The target is a DUF4440 domain-containing protein from Rheinheimera.

Target sequence: MHTDIIKQQLIALEQLLVQPATRLSVELLNRHLADDFYEIAATGRCFGKADVLERLPTETPPVITQQDFNCNFLADGLAQLTYRATIQRAENESSSYSVRSSLYRYDGEKWQMVFHQGTACEPFDVAEYEAMQEKIELLEELRMAEEQLNAGAGVSNNDARAQVLARINALK

Starting nanobody, numbered sequentially along the chain: QVQLQESGGGLVQAGGSLRLSCAASGSISSNSFVTWYRQAPGKQREWVATMWPLGQKDYASSVEGRFTLSRDNAKNTVYLQMNSLKPEDTAVYYCNLFRGQRSYWGQGTQVTVSS

Here is the predicted structure of the unmutated complex.
Amino acid sequence: MHTDIIKQQLIALEQLLVQPATRLSVELLNRHLADDFYEIAATGRCFGKADVLERLPTETPPVITQQDFNCNFLADGLAQLTYRATIQRAENESSSYSVRSSLYRYDGEKWQMVFHQGTACEPFDVAEYEAMQEKIELLEELRMAEEQLNAGAGVSNNDARAQVLARINALK
Amino acid sequence: QVQLQESGGGLVQAGGSLRLSCAASGSISSNSFVTWYRQAPGKQREWVATMWPLGQKDYASSVEGRFTLSRDNAKNTVYLQMNSLKPEDTAVYYCNLFRGQRSYWGQGTQVTVSS
């Protein structure tokens, strides 16, 4: 079943598009937005791909968090991705909270975002996504060290295991 | 707290090849993007190539067909093989790791292509 792989790809694409470095790159934006891309901002302004390509590279990128992704496959080659986001445009300003919806279309070669809309919503608790990923990676390193120790790899793997456990405890 | 180290830059004649390495202090797992950017003197930084979490590869039009991404998960390293180099490829090349909504950057490696 390919739907789980496609879901992961679309979540990754959504995450890529909010990176500061991506938002400053016209060619990267152009690759991942459909030519008929359309957006309805939370303010009600509507704009297309040309406006995004002109505007985003000249703006200071905001700090954006994304969580609670859900992916619905509406038709062959058409998917809807929804999630909750926060946007902080300046360090001394509070974050805004929104629910986001994106439509992605497959053109036979790649997926591109064809539609995006944000809707303001009530505040919610922001997930610590990076800390969770660091824990997953440390637990993977611990499992690998235990496999090597069980195979008789010796004292150096015990030192590596102790270092991984110390790092895990530091994340608590 | 991922640290990145680029290497493999240098001076090469036009038409030559170099392989850049981006080595990470932590796992480059299937949940990370690794992106190469470059910046020539007096110019804006430009996107070169991206390795997606599941191994998909995208290239800027200026380098497609000449540059190839690859990954060695055992070494936590992404490579950029650069073939048929042109003087226009002269720049500092930067590696970016994006994971968990955080970016990590290396310090860059100089590539100089002489005519």
């Amino acid at each position: 079943m390919h739907t789980d792989i496609i879901k992961q790809q679309l979540i990754a694409l959504e995450q890529l598009l909010v990176q500061p470095a991506t938002r400053l790159s016209v060619e990267l934006l152009n690759r991942h937005l459909a030519d008929d891309f359309y957006e309805i901002a939370a303010t009600g302004r509507c704009f297309g791909k040309a406006d995004v390509l002109e505007r985003l590279p000249t703006e200071t990128p905001p700090v954006i968090t994304q969580q609670d992704f859900n992916c619905n496959f509406l038709a062959d080659g058409l998917a809807q991705l929804t999630y909750r986001a926060t946007i902080q445009r300046a360090e001394n300003e509070s974050s805004s909270y929104s629910v986001r919806s994106s439509l992605y279309r497959y053109d036979g070669e790649k997926w591109q975002m064809v539609f995006h809309q944000g809707t303001a919503c009530e505040p919610f608790d922001v997930a610590e996504y990076e800390a969770m990923q660091e824990k997953i990676e440390l637990l993977e390193e611990l499992r690998m060290a235990e496999e090597q120790l069980n195979a008789g790899a010796g004292v150096s793997n015990n030192d590596a295991r102790a270092q991984v456990l110390a790092r895990i405890n530091a994340l608590k | 707290q991922v640290q990145l180290q680029e290497s493999g830059g240098g001076l090469v004649q036009a038409g030559g090849s170099l392989r850049l390495s981006c080595a990470a202090s932590g796992s480059i797992s299937s949940n990370s993007f690794v992106t190469w950017y470059r910046q020539a003197p007096g110019k804006q930084r430009e996107w070169v190539a991206t390795m997606w979490p599941l191994g998909q590869k995208d290239y800027a039009s200026s380098v497609e067909g000449r540059f190839t991404l690859s990954r060695d998960n055992a070494k936590n390293t992404v490579y950029l093989q650069m073939n048929s180099l042109k003087p226009e490829d002269t720049a500092v090349y930067y590696c970016n790791l994006f994971r968990g909504q955080r970016s990590y950057w290396g310090q860059g490696t100089q590539v100089t292509v002489s005519s």

All structures and outcomes here are computed predictions, plausible but unconfirmed by measurement.

## Design 1: F98R

Should we expect F98R, in the binder's CDR3, to boost binding?

No, expect a steep decline. The original phenylalanine rests against the target's Q15 and Q19, whereas with arginine the binder cannot be placed reliably on the target. There are thus no new contacts to interpret, but a flexible, charged chain is plausibly a poor substitute for a flat ring against these helical glutamines. The starting design is retained.

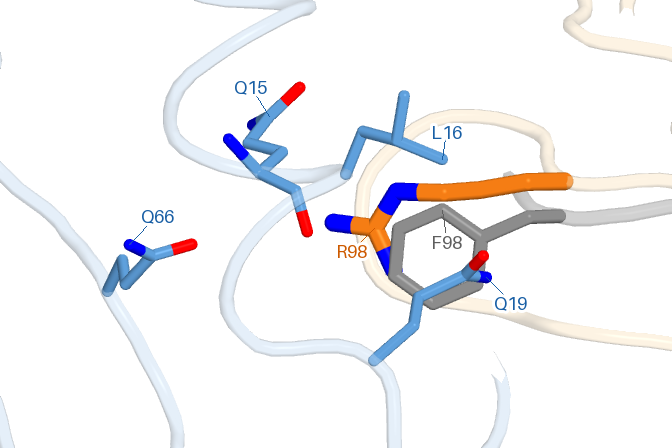
F98R, with the old side chain in gray, the new one in orange and the target's Q15, L16, Q19 and Q66 in blue. Here and below, any dashes link polar atoms that lie close in one sampled model; a bond that most other predictions lack is treated as absent in the text.

## Design 2: G100T

Is G100T, also in CDR3, bad news for binding?

No, the prediction is neutral. Glycine only grazes the target's Y129 and E130, while threonine forms hydrogen bonds to its Q133 and E137. Meanwhile, the binder's R99 loses its salt bridge to the target's E130. The changes may offset each other, or these polar contacts may simply be worth little. Glycine stays.

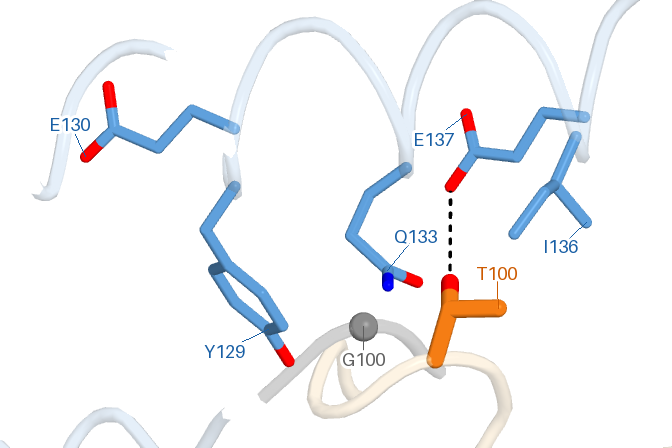
G100T beside the target's Y129, E130, Q133 and E137.

## Design 3: Y59R

What, if anything, should Y59R in CDR2 do to the strength of binding?

Probably nothing, according to the prediction. Tyrosine and arginine both hydrogen-bond to the target's R31 through their backbone, which needs no particular side chain. The binder does shift: its W52 and P53 leave the target's A12, for example, while its L54 reaches the target's Q9. The exchange brings no clear advantage, and the mutation is dropped.

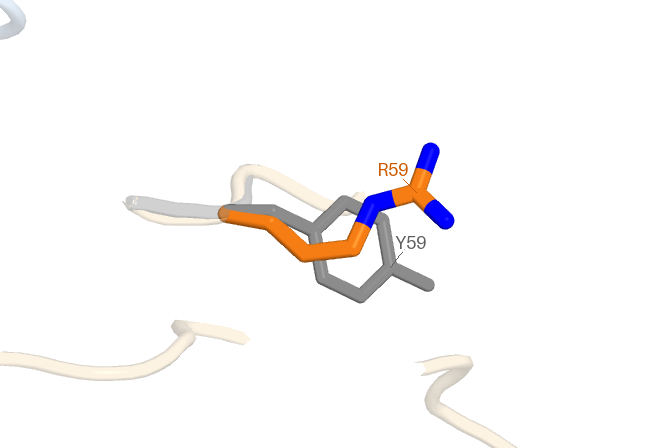
Y59R, with the old binder overlaid on the new pose and no target residue near enough to draw.

## Design 4: S29A

By our best estimate, does S29A in CDR1 strengthen, weaken or preserve binding?

It preserves binding, by the computed estimate. Neither serine nor alanine makes lasting contact with the target here, so removing the hydroxyl costs no direct interaction. The salt bridge from the binder's R99 to the target's E130 disappears again without an evident penalty. The starting design remains the best design so far.

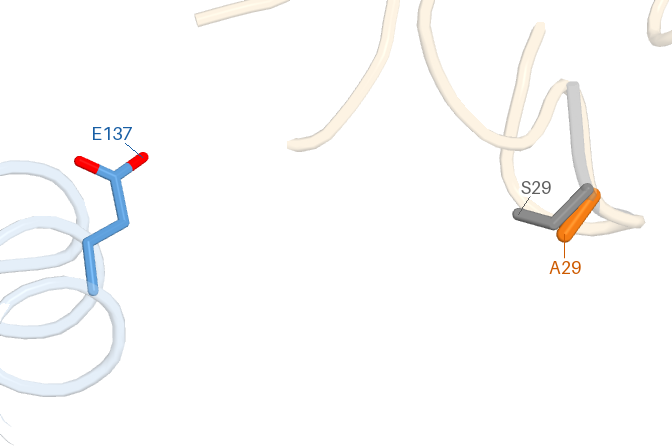
S29A, shown with the target's E137.

## Design 5: D58E

If we swap in D58E in CDR2, does the binder hold onto the target any differently?

Yes, it is predicted to hold on far better. Aspartate merely lies against the target's R31. Glutamate forms a salt bridge with R31 and a hydrogen bond to the neighboring H32. The charge is unchanged, so the likely explanation is reach: an extra methylene carries the carboxylate to both partners.

Elsewhere, the binder's Q101 gains contact with the target's Y129, and the binder's R99 loses its salt bridge. This becomes the best design so far, and D58E is carried forward.

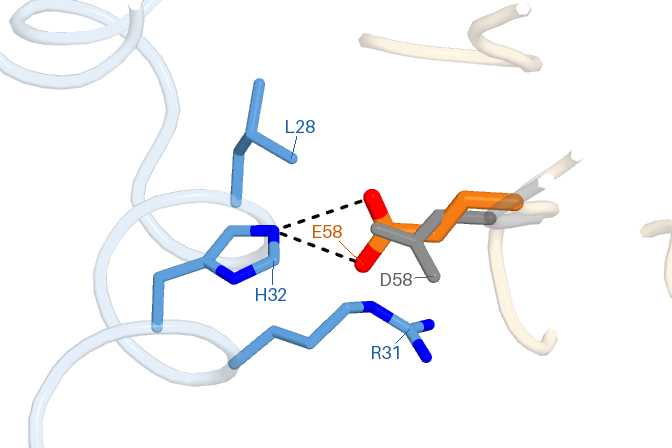
D58E beside the target's L28, R31 and H32.

## Design 6: F33M

Should we expect F33M in CDR1 to boost binding?

No, expect a decline. Phenylalanine covers the target's A12 and L16, a nonpolar patch on one face of a helix. Methionine keeps L16 but gives up A12, and the binder shifts, bringing its P53 and L54 against the target's Q9 and I5, respectively. Since methionine is also hydrophobic, the ring's breadth and rigidity seem to matter. Phenylalanine stays.

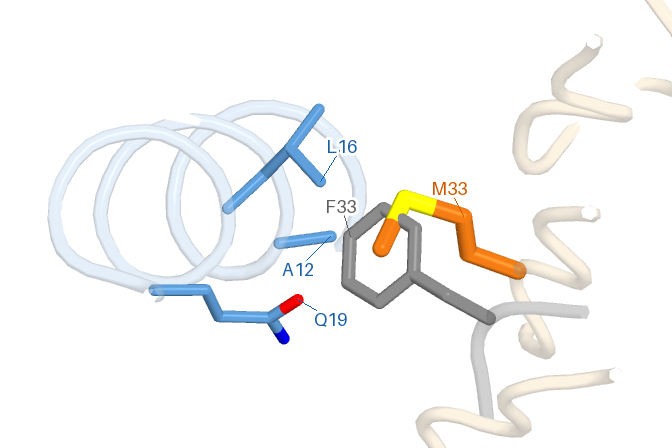
F33M with the target's A12, L16 and Q19.

## Design 7: L54F

Does L54F in CDR2 spell trouble for binding?

No, predicted binding is about the same. Leucine only skims the target's I5, Q8 and Q9, and the larger phenylalanine settles against I5 and Q8. This added contact near the target's N-terminus may be too peripheral to contribute much. The mutation is not kept.

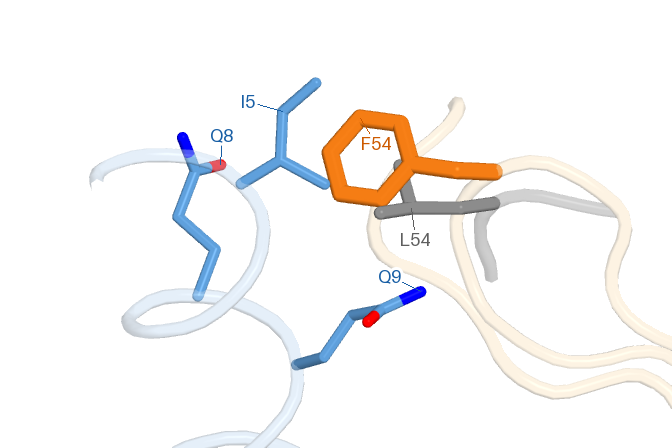
L54F beside the target's I5, Q8 and Q9.

## Design 8: S29G

What would we expect S29G in CDR1 to do to the strength of binding?

It is expected to strengthen it. In the best design so far, serine now touches the target's E140, while glycine has no persistent target contact. The gains appear in CDR3, where the binder's R99 regains its salt bridge and Y104 its hydrogen bond, both with the target's E130.

Glycine allows backbone shapes that serine and alanine disfavor, which might help the binder settle. That is only an inference, and alanine was tried before D58E was present. S29G joins D58E in the best design so far.

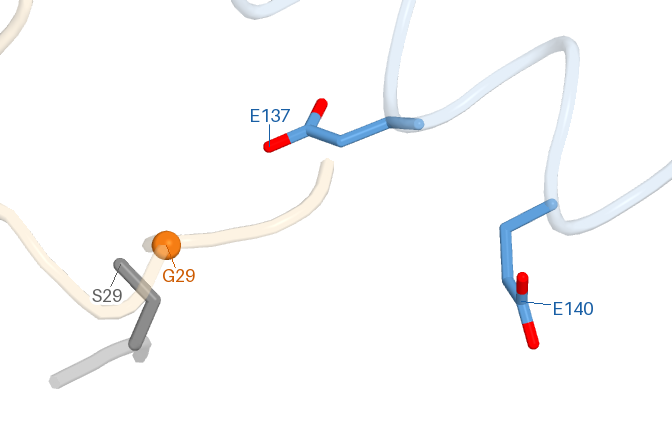
S29G, shown with the target's E137 and E140.

## Design 9: F98Y

Is F98Y in CDR3 likely to strengthen, weaken or preserve binding?

It strengthens binding, by this prediction. Both rings lie against the target's Q19, so the contacts do not explain the gain. Tyrosine keeps the aromatic face and adds a hydroxyl that may suit the partly polar surroundings, although no new hydrogen bond appears. F98Y is carried forward with S29G and D58E.

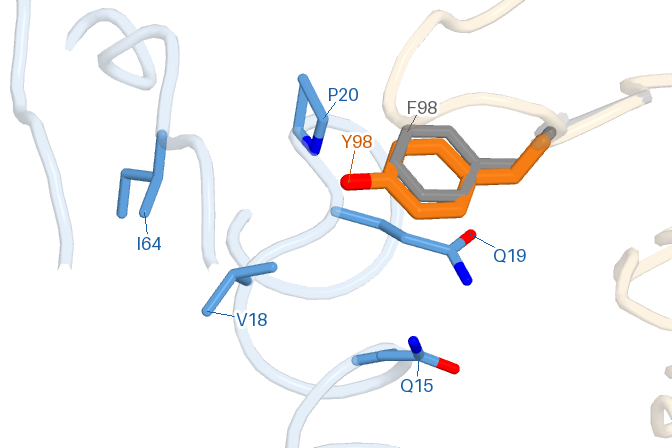
F98Y among the target's Q15, V18, Q19, P20 and I64.

## Design 10: G100L

With G100L in CDR3, does the binder grip the target any differently?

Not really; the modelled grip is much as before. Leucine reaches the target's Q133 and E137, where glycine only brushed Y129 and E130. A hydrocarbon side chain probably gains little against such polar partners, yet threonine's hydrogen bonds to them did not help either. This spot seems to offer little reward for filling it, and glycine stays.

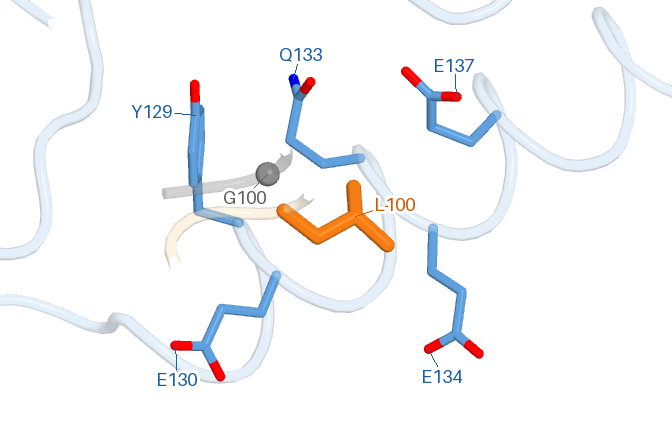
G100L beside the target's Y129, E130, Q133 and E137.

## Design 11: Y59W

Should we expect a boost in binding from Y59W in CDR2?

No, expect essentially no change. Tryptophan keeps the backbone hydrogen bond that tyrosine makes to the target's R31. Together with the earlier arginine variant, this suggests that the main chain does the work at this position. Tyrosine is retained.

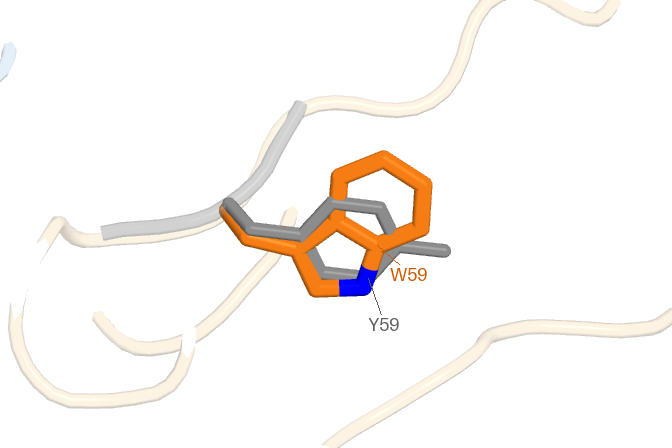
Y59W, with no target residue close enough to appear.

## Design 12: F33N

Is F33N in CDR1 bad news for binding?

Yes, predicted binding suffers badly. In the best design so far, phenylalanine spans the target's A12, Q15, L16 and Q19. Asparagine scarcely reaches A12, L16 and Q19, and new contacts elsewhere, such as the binder's Y98 with the target's Q15, do not compensate.

A small polar amide probably leaves the nonpolar patch poorly covered. That would also explain the milder loss with methionine, which still covered L16. The mutation is discarded.

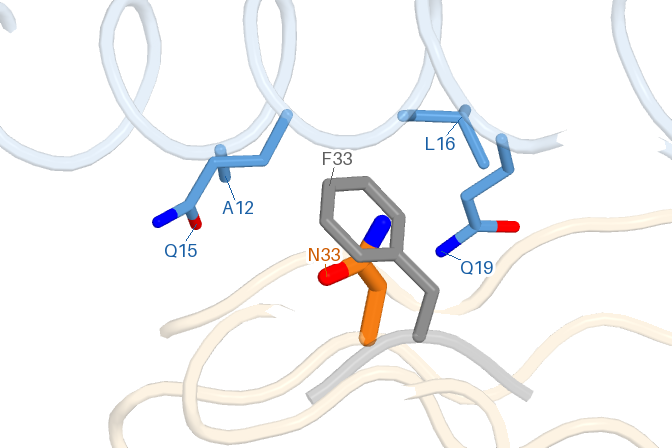
F33N with the target's A12, Q15, L16 and Q19.

## Design 13: Y98L

What effect, if any, should Y98L in CDR3 have on binding?

It is predicted to weaken it. Leucine keeps tyrosine's contact with the target's Q19 and adds L16, but the binder changes position. Despite some other new contacts, its F33 loses the target's Q15, and its W52 loses the target's A12 and L16. A branched side chain may seat the binder less well than a flat ring does. Tyrosine stays.

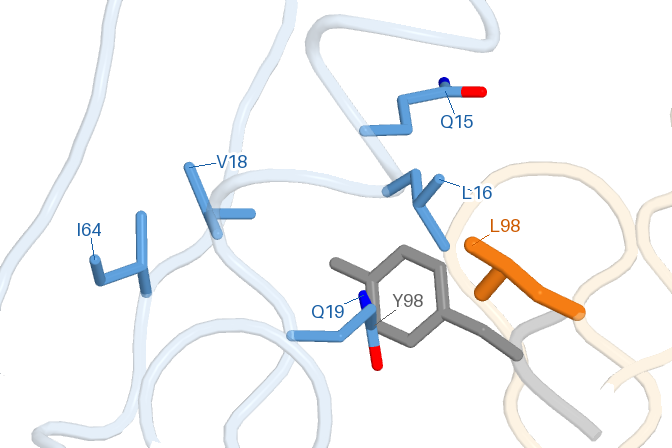
Y98L among the target's Q15, L16, V18, Q19 and I64.

## Design 14: L54D

By our best estimate, does L54D in CDR2 strengthen, weaken or preserve binding?

It preserves binding, as computed. Leucine by now rests on the target's Q8 and Q9, while aspartate makes only glancing contact with Q9. Since neither a large ring nor a small acid changes the outcome, this position appears to carry little of the interface. Leucine is kept.

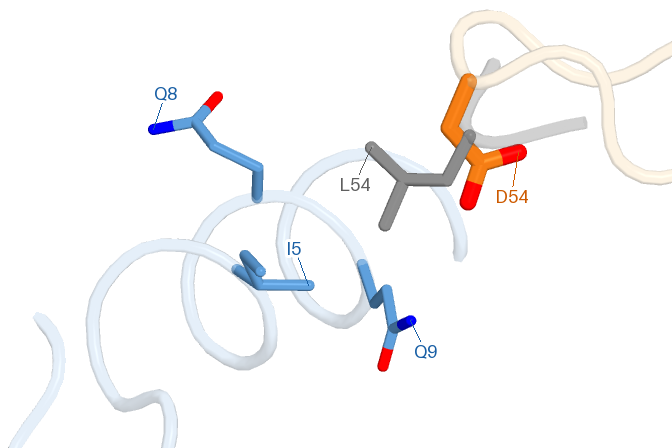
L54D beside the target's I5, Q8 and Q9.

## Design 15: Y98T

If we swap in Y98T in CDR3, does the binder's hold change?

Yes, its predicted hold is far weaker. Threonine still touches the target's Q19, but the pose moves. As with leucine, the binder's F33 comes off the target's Q15, and its W52 comes off the target's A12 and L16. A new salt bridge from the binder's R102 to the target's E137 does not rescue the design.

Touching Q19 is apparently not enough, and the small threonine may replace even less of the ring's supporting surface than leucine does. The mutation is dropped.

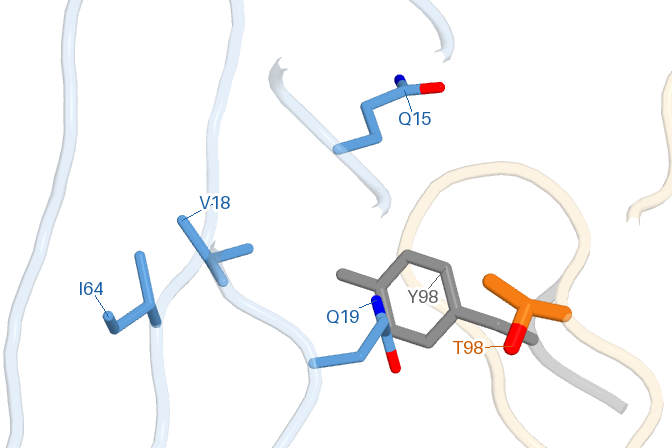
Y98T with the target's Q15, V18, Q19 and I64.

## Design 16: R99L

Should we expect R99L in CDR3 to boost binding?

No, expect it to stay about level. Arginine forms a salt bridge with the target's E130, whereas leucine finds no stable partner on the target. This bridge has come and gone in earlier designs and may be worth little, as is common when water competes for the charges. Arginine is retained.

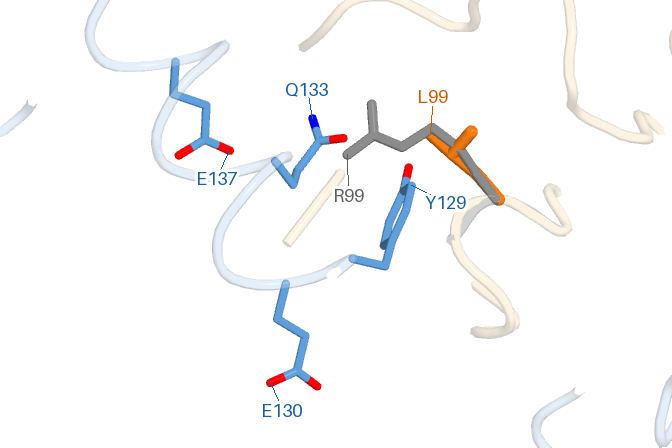
R99L, shown with the target's Y129, E130, Q133 and E137.

## What this target wants from a binder

The best design overall combines S29G, D58E and F98Y, and is predicted to bind far better than the starting nanobody, with a confidently modelled interface.

Final sequence: QVQLQESGGGLVQAGGSLRLSCAASGSIGSNSFVTWYRQAPGKQREWVATMWPLGQKEYASSVEGRFTLSRDNAKNTVYLQMNSLKPEDTAVYYCNLYRGQRSYWGQGTQVTVSS

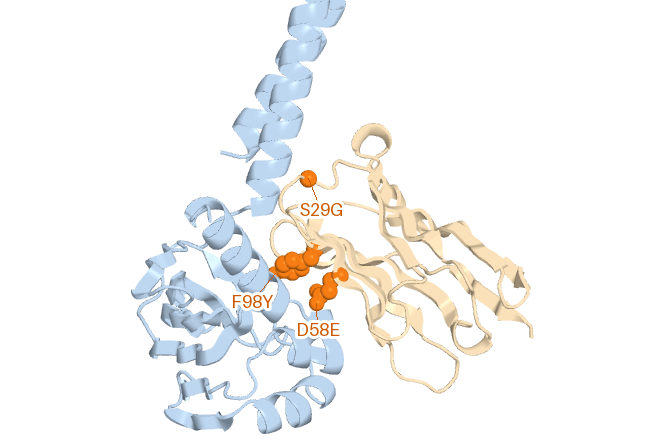
The whole final complex, with the target in pale blue, the binder in pale orange and the mutations S29G, D58E and F98Y marked by orange spheres.

The predictions favor aromatic side chains against the target helix bearing A12, Q15, L16 and Q19. Of the residues tried, phenylalanine fares best at binder position 33 and tyrosine at 98. The binder's W52 lies on the same helix, though no mutation tests its role. At binder position 58, the predictions favor glutamate, an acid long enough to engage the target's R31 and H32. At 29 they favor glycine, perhaps for its backbone freedom.

Binder positions 54, 59, 99 and 100 tolerate the substitutions tried, and added contacts at 54 or 100 bring no predicted benefit. Above all, the predictions argue against giving up the rings at 33 and 98: nonaromatic hydrophobic replacements weaken modelled binding, and the small polar or charged ones tried weaken it much more.